# A nanobody against a stress-response A/B barrel protein

Our target is a stress-response A/B barrel domain-containing protein from Verrucomicrobiota.

Target sequence: MIHNVYFWLKKEVTAEQRATFESELKLLPKISYLASGAVGKPAATEARPVTDHSFDYSLSLTFKTMAEHVFYQGDCPDHKRFVDKCKPLFEKVIVYDTEELA

Starting nanobody, numbered sequentially along the chain: QVQLQESGGGLVQAGGSLRLSCAASGRTESIYFMGWFRQAPGTEREFVAAIDVAGGSTYYADSVKGRFTISIDKAKNTVYLQMNSLKPEDTAVYYCAAVIPSGFFMSKIYWGQGTQVTVSS

Computed backbone of the complex, before any changes:
């Protein structure tokens, strides 16, 4: 199960708030029960009609099963701290949760 | 808002079986996931099994696949863990968990108080 998230931060976010966001975001891929994880920002790829570079940050977490994702949302201290500190900074968030094709 | 009551723990010999129950009460209509975790002394709490309440999909840790079966009785708001072919390494306090949505990115997890399972050789 792959959890993909794209963040747009509010325009008024300060440099200090942005640094806090980045530091908390970087902890999420390090959670021990993930199969894999990565965080990023828009890559400098060619602008195309199908390419959306408008997000500020991305998160990609692969969980072994749906159950680990469910408990990540409710029990993970790093996730809870991330939400508590960073939710006020969000202008927009889009989540794409995917199941692997067999 | 949700209370969980576990039962069915105890002492059993290796190779034996045990059935745990977890009855949910209170505001149970928002529960979408229920499951079991366990914790042995000196270890972190680990996932054992879970069930999607609406869809009935089941999930298991690799260490218990083929030996443990999770099920639900929706009429009683009760989840069961049938534990077969028990091994000494299954010895732990078993915690029931129930999950409800809690906001934008969040879920709320309610935990039972735990029931001891001891597997002797």
């Amino acid at each position: 199960m792959i959890h993909n998230v794209y963040f747009w931060l509010k325009k008024e976010v300060t440099a200090e708030q942005r640094a806090t966001f980045e530091s908390e975001l970087k902890l999420l891929p390090k959670i021990s029960y993930l199969a894999s994880g990565a965080v990023g920002k828009p890559a400098a790829t060619e602008a195309r009609p199908v390419t959306d570079h408008s997000f500020d940050y991305s998160l990609s977490l692969t969980f072994k099963t749906m159950a680990e994702h469910v408990f990540y949302q409710g029990d993970c201290p790093d996730h809870k701290r991330f939400v508590d500190k960073c939710k006020p900074l969000f202008e927009k968030v889009i989540v794409y949760d995917t199941e692997e094709l067999a | 808002q949700v209370q969980l009551q576990e039962s069915g723990g105890g002492l059993v010999q290796a190779g034996g079986s045990l059935r745990l129950s977890c009855a949910a009460s209170g505001r149970t209509e928002s529960i979408y996931f229920m499951g079991w975790f366990r914790q042995a002394p000196g270890t972190e709490r680990e996932f054992v099994a879970a069930i999607d309440v609406a869809g009935g999909s089941t999930y298991y840790a690799d260490s218990v696949k083929g030996r443990f079966t999770i099920s639900i009785d929706k009429a009683k708001n009760t989840v069961y863990l049938q534990m077969n072919s028990l091994k000494p390494e299954d010895t732990a306090v078993y915690y029931c968990a129930a999950v409800i949505p809690s906001g934008f990115f969040m879920s709320k997890i309610y935990w039972g108080q735990g029931t001891q399972v001891t597997v002797s050789s």

Every structure we discuss, and every change in binding, is a computational prediction that no measurement has confirmed.

## Mutant 1

We begin with A97M, F104N, M106Q and I109Q, all in CDR3, and predicted binding is reduced. In the starting design, our baseline, A97 and I109 rest against the target's F71, F104 against its K87, F90 and V93, and M106 against its K80 and V83. Replacing greasy side chains with amides plausibly weakens these contacts, but the mutant cannot be placed reliably enough to check.

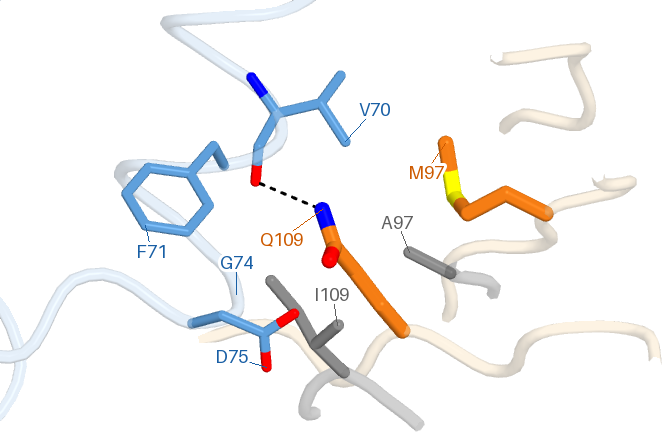
I109Q and A97M near target V70, F71, G74 and D75, with old side chains gray, new ones orange and target residues blue. Throughout, dashed lines are the polar contacts of just the one model drawn; only those that persist from model to model count as bonds in the text.

## Mutant 2

With V99I, F105L and M106H in CDR3, the design ranks lower. The baseline's V99 touches target V70 and F71, while its F105 sits among target V5, F7, V83, F90, V93 and V95. Leucine may fill that hydrophobic patch less well, and histidine is more polar than methionine. The mutant's position is uncertain, so these remain guesses.

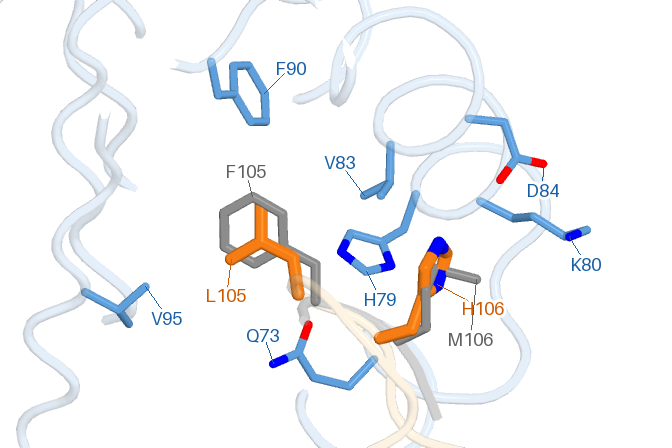
F105L and M106H with target H79, K80, V83, F90 and V95.

## Mutant 3

Next come S102A, G103D, F105Y and I109T, again in CDR3, and predicted binding is about unchanged. Binder S102 and G103 have no lasting contacts to lose, while the other mutations add hydroxyl groups at hydrophobic contacts. No trustworthy structure emerges to explain the tie, and we keep the starting design.

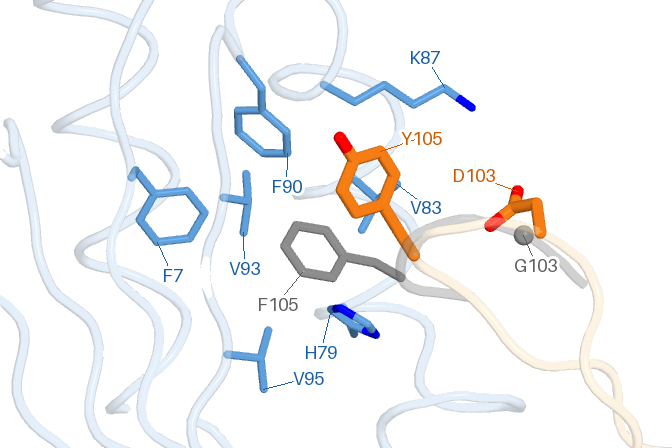
F105Y and G103D with target F7, V83, F90, V93 and V95.

## Mutant 4

Now we combine I100V, F105Y, M106L and I109T in CDR3, and predicted affinity rises. Y105 lies against target V83, K87, F90 and V93, giving up V5, F7 and V95, and its backbone hydrogen-bonds to target Q73. L106 adds target H79 to the methionine's contacts. T109 leaves target F71 but hydrogen-bonds to the backbone of target G74, through both side chain and backbone.

Binder position 100 stays out of contact, and F104 loses target K87 and V93. The new hydrogen bonds may outweigh those losses, though no single mutation can take the credit. This becomes the baseline.

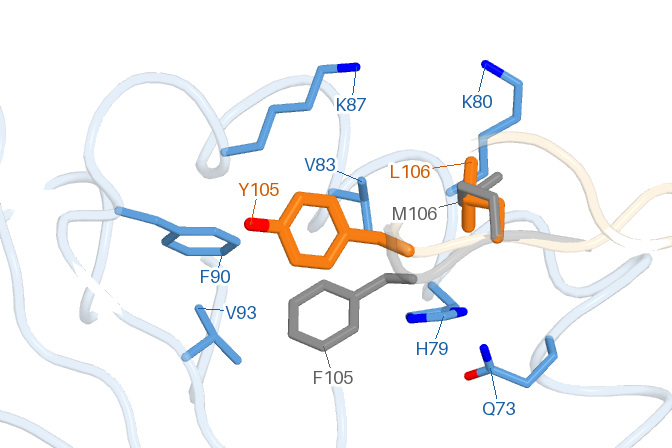
F105Y and M106L with target Q73, H79, K80, V83, K87 and F90.

## Mutant 5

The CDR3 pair S107G and K108R ranks far lower. In the baseline, S107 makes a backbone-to-backbone hydrogen bond with target Q73, and K108 only grazes target G74. Glycine can make the same bond, but its flexibility may loosen the loop. Without a dependable model, we cannot separate that from an effect of arginine.

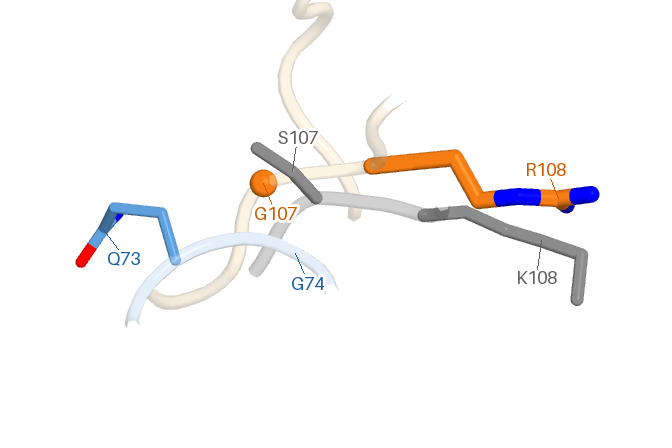
S107G and K108R beside target Q73 and G74.

## Mutant 6

For Y59M in CDR2 and L106Y in CDR3, predicted affinity falls. M59 keeps target M66 but lets go of A67. Y106 trades contact with target H79 for hydrogen bonds to target D84. The nanobody shifts: its framework residues F37 and F47 gain contacts, but Y32 and F33 in CDR1 both leave target V70. The new bonds apparently do not make up for what is lost.

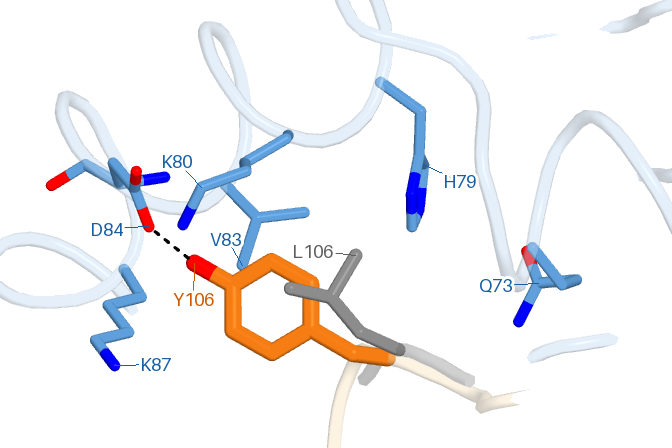
L106Y with target H79, K80, V83 and D84.

## Mutant 7

Take E29D and Y32F in CDR1, with S107D in CDR3: predicted binding is improved. D29 makes no regular contact, F32 touches target V70 as the tyrosine did, and D107 preserves the backbone bond to target Q73. Nearby, binder T109 loses its backbone-to-backbone bond with target G74 and gains a hydrogen bond to the backbone of target D75. These small changes do not clearly explain the gain. We carry all three mutations forward.

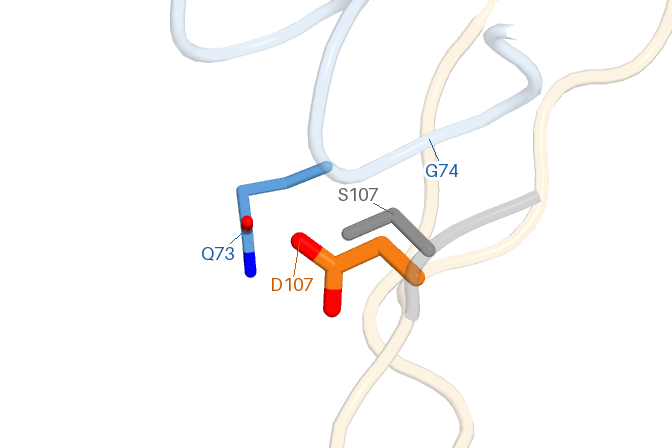
S107D next to target Q73 and G74.

## Mutant 8

F32L in CDR1, together with Y105V, L106I and T109N in CDR3, leaves predicted binding essentially unchanged. L32 drops target V70, and the short V105 no longer reaches target F90 or V93. In return, I106 extends to target G74 and D75, N109 hydrogen-bonds to the backbone of target F71, and binder E44 and D107 gain hydrogen bonds. Gains and losses seem to cancel, and the baseline stays.

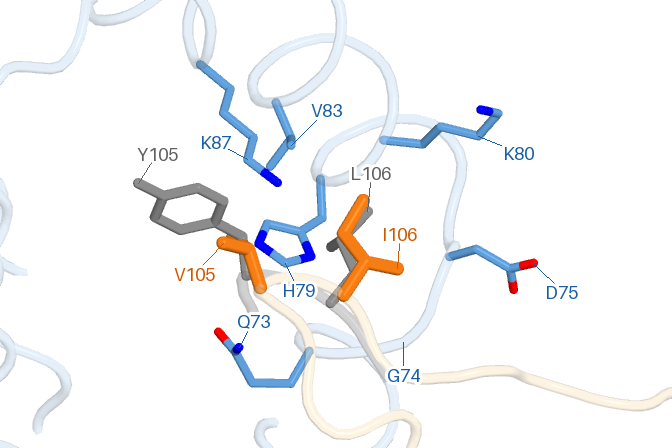
Y105V and L106I with target Q73, G74, D75, H79, V83 and K87.

## Mutant 9

With A54I in CDR2 and L106M in CDR3, the design ranks higher. Binder position 54 has no persistent contact either way. The restored M106 lies against target K80 and V83, without the leucine's contact to H79. Flexible methionine may fit this helix surface more comfortably, but the contacts themselves offer no explanation. Both mutations enter the baseline.

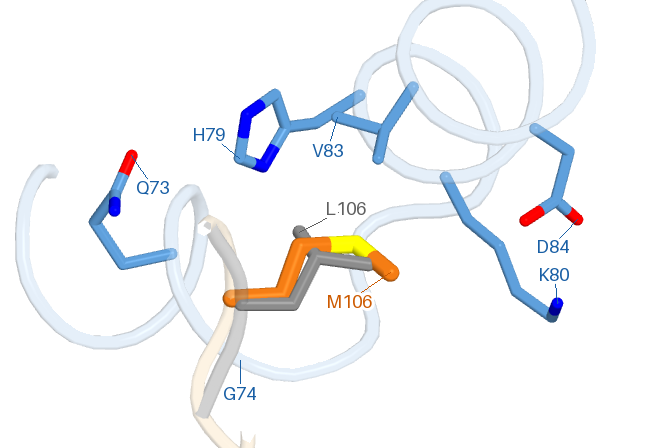
L106M with target H79, K80 and V83.

## Mutant 10

Here we have Y59W in CDR2 with D107T and T109N in CDR3, and predicted affinity falls sharply. W59 keeps target M66 and A67. T107 and N109 hydrogen-bond to the backbones of target G74 and F71, respectively. However, the backbones of binder residues 105 and 107 both lose their bonds to target Q73, which suggests that this anchor is hard to replace.

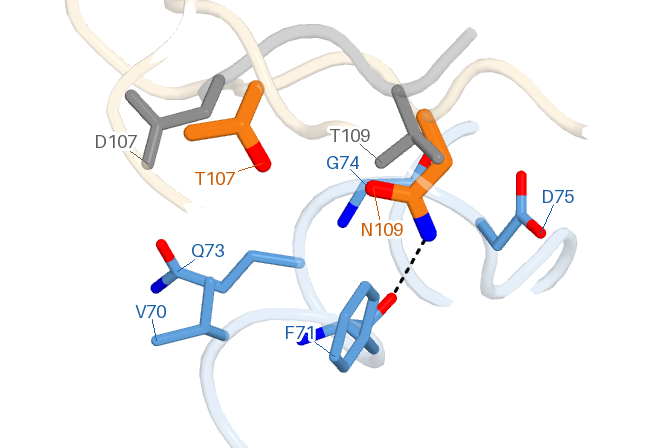
T109N and D107T with target F71, Q73, G74 and D75.

## Mutant 11

After A50L in CDR2 and F104E in CDR3, predicted binding is improved. Where alanine merely brushed target A67 and F71, L50 settles against M66 and A67. The nanobody shifts, letting its Y59 hydrogen-bond to target E99. Binder F33 exchanges target A67 and F71 for M66, F32 leaves target V70, and D107 gains contact with target Q73.

Binder position 104 has no stable contact before or after, so leucine filling a gap is the likelier explanation, though it is not tested alone. This is our new baseline.

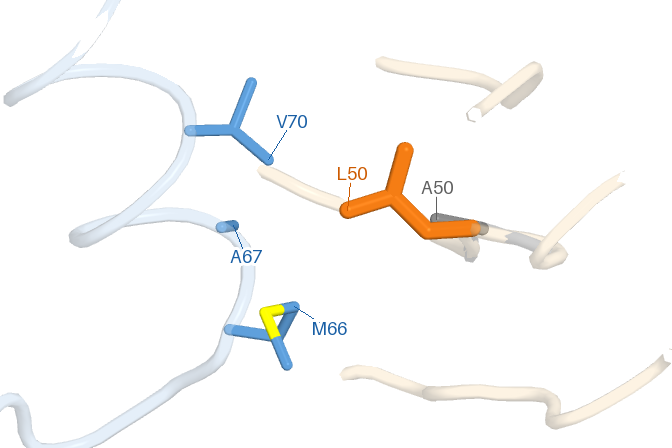
A50L with target M66, A67 and V70, the old binder laid onto the new pose.

## Mutant 12

L50M in CDR2 plus V99N in CDR3 ranks much lower. M50 contacts target V70 instead of M66 and A67, and binder Y59 loses its bond to target E99. N99 still touches target V70, but now sets a polar amide against a hydrocarbon side chain. Either mutation could be responsible.

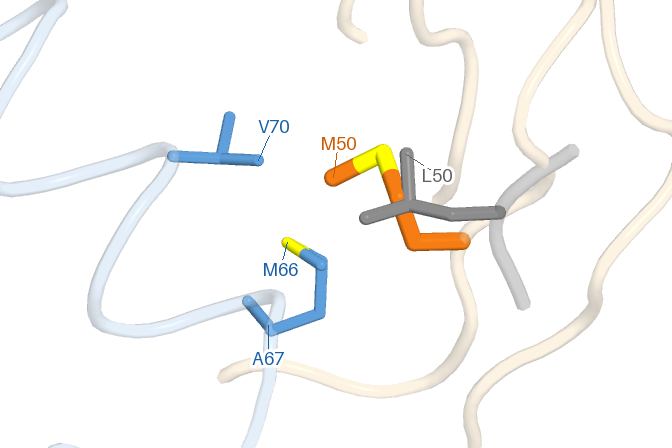
L50M with target M66, A67 and V70.

## Mutant 13

When Y59R in CDR2 joins D107S, K108Q and T109V in CDR3, predicted binding is greatly reduced. R59 forms a salt bridge with target E99 but gives up M66. S107 retains the bond to target Q73, while binder positions 108 and 109 contribute little contact before or after. Binder L50 loses target A67, and V99 loses target V70. The salt bridge does not appear to compensate for this thinner hydrophobic contact.

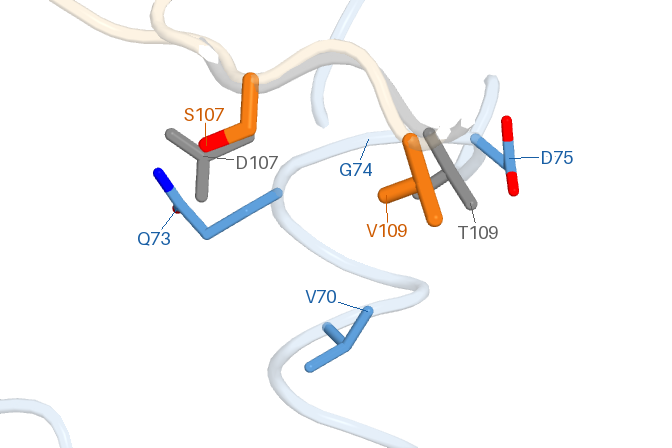
D107S and T109V with target V70, Q73, G74 and D75.

## Mutant 14

Consider F33G in CDR1, L50Q and Y59H in CDR2, and Y105R in CDR3: predicted affinity falls steeply. In the baseline, F33, L50 and Y59 all meet target M66, and Y105 covers target V83, K87, F90 and V93. Both hydrophobic patches probably suffer, and arginine may also repel target K87. The mutant's placement is too doubtful to confirm this.

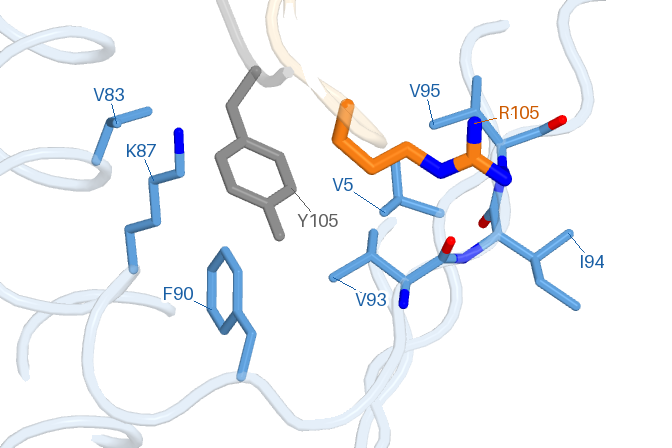
Y105R with target V83, K87, F90 and V93.

## Mutant 15

L50A in CDR2 and M106L in CDR3 put the design far lower in the ranking. L106 touches target H79, K80 and V83, just as M106 now does. A50 loses target M66, and binder Y59 loses its bond to target E99, although binder F32 and F33 recover earlier contacts. The structural changes point toward position 50, but we cannot exclude a cost at 106.

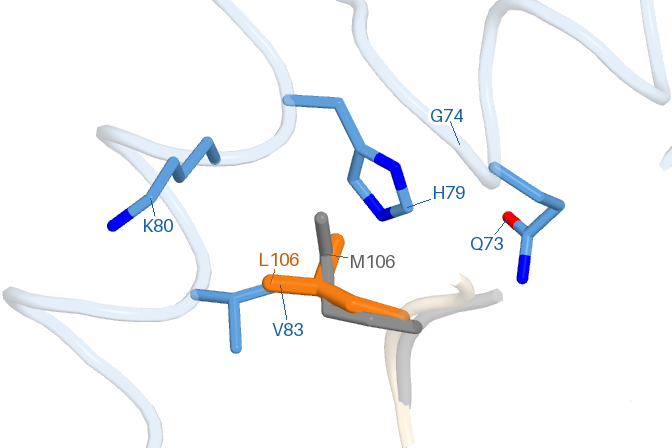
M106L with target H79, K80 and V83.

## Mutant 16

Pairing L50A and M106L with F32Y in CDR1 and S102E in CDR3 gives reduced predicted binding relative to the baseline. A50 only skims target A67, L106 keeps the methionine's contacts, and E102 makes none consistently. The nanobody shifts, bringing its Y32 onto target V70 and its F33 and F37 onto target F71. Binder F33 leaves target M66, and again Y59 loses its bond to target E99, a loss that seems to accompany alanine at 50.

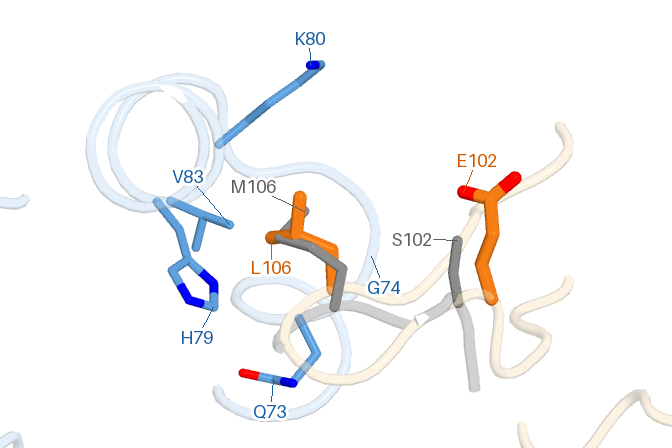
M106L and S102E with target Q73, H79, K80 and V83.

## Mutant 17

With Y59H in CDR2 and M106Y in CDR3, predicted affinity falls. H59 still touches target M66 but makes no bond to E99, perhaps because it is shorter. Y106 gains a hydrogen bond to target D84 and loses K80, and the backbone of binder Y105 bonds to target H79. As in mutant 6, positions 59 and 106 change together, so we cannot divide the cost.

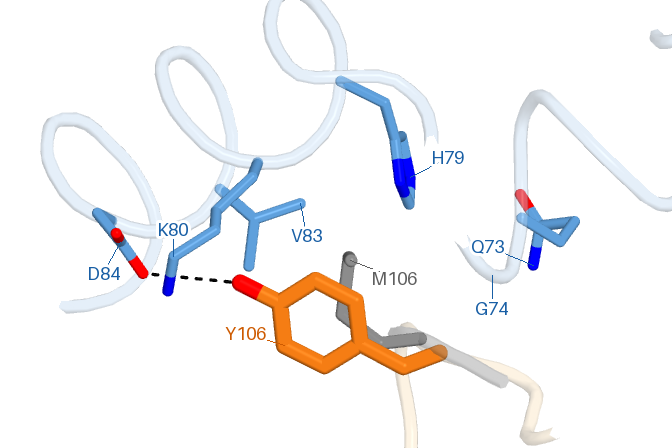
M106Y with target H79, K80, V83 and D84.

## Mutant 18

F33A in CDR1, L50I in CDR2 and Y105K in CDR3 give a design that ranks far lower. Alanine removes the ring that meets target M66 and V70, and isoleucine reshapes the contact with target M66 and A67. Lysine puts a positive charge where tyrosine lies beside target K87 and F90. Any of these could hurt, and the prediction settles on no reliable arrangement.

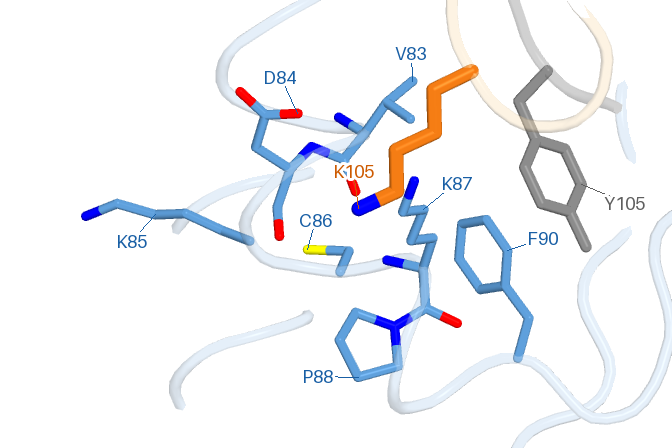
Y105K with target V83, K87 and F90, the mutant laid onto the earlier design's pose.

## What this target wants

The best design is mutant 11, which ranks far higher than the start and has a confidently predicted interface. It carries E29D, Y32F, A50L, A54I, I100V, F104E, F105Y, S107D and I109T.

Final sequence: QVQLQESGGGLVQAGGSLRLSCAASGRTDSIFFMGWFRQAPGTEREFVALIDVIGGSTYYADSVKGRFTISIDKAKNTVYLQMNSLKPEDTAVYYCAAVVPSGEYMDKTYWGQGTQVTVSS

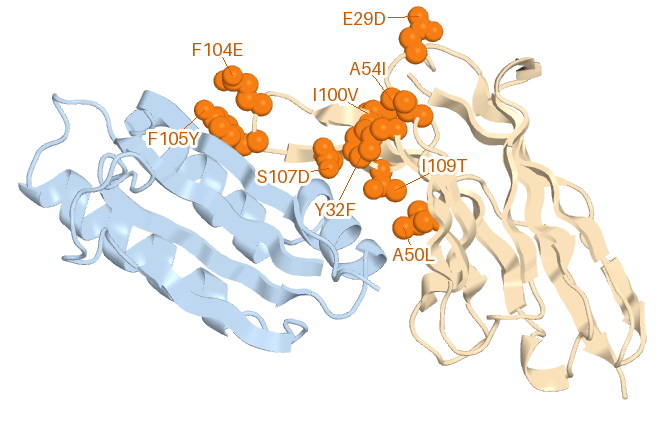
The final complex, with the target pale blue, the binder pale orange and side chains that differ from the start as orange spheres.

Most of these mutations arrive in groups, so our lessons are inferences. Over the target's M66, A67 and V70, the predictions favor hydrophobic cover from binder F33, L50 and V99, supported by framework F37 and F47. They favor tyrosine at binder position 59, where it both touches target M66 and hydrogen-bonds to target E99.

In CDR3, they favor Y105 against target V83, K87, F90 and V93, although valine is tolerated alongside other changes. At binder position 106, they favor a nonpolar, nonaromatic side chain against target H79, K80 and V83, with methionine in the best design. They also favor a loop shape that keeps the backbones of binder residues 105 and 107 bonded to target Q73, here with aspartate at 107.

The predictions disfavor combinations that shrink binder F33 or L50, put a positive charge at 105, place glycine or threonine at 107, or replace Y59. Above all, they caution against giving up hydrophobic contact or the target Q73 anchor for a new polar interaction elsewhere.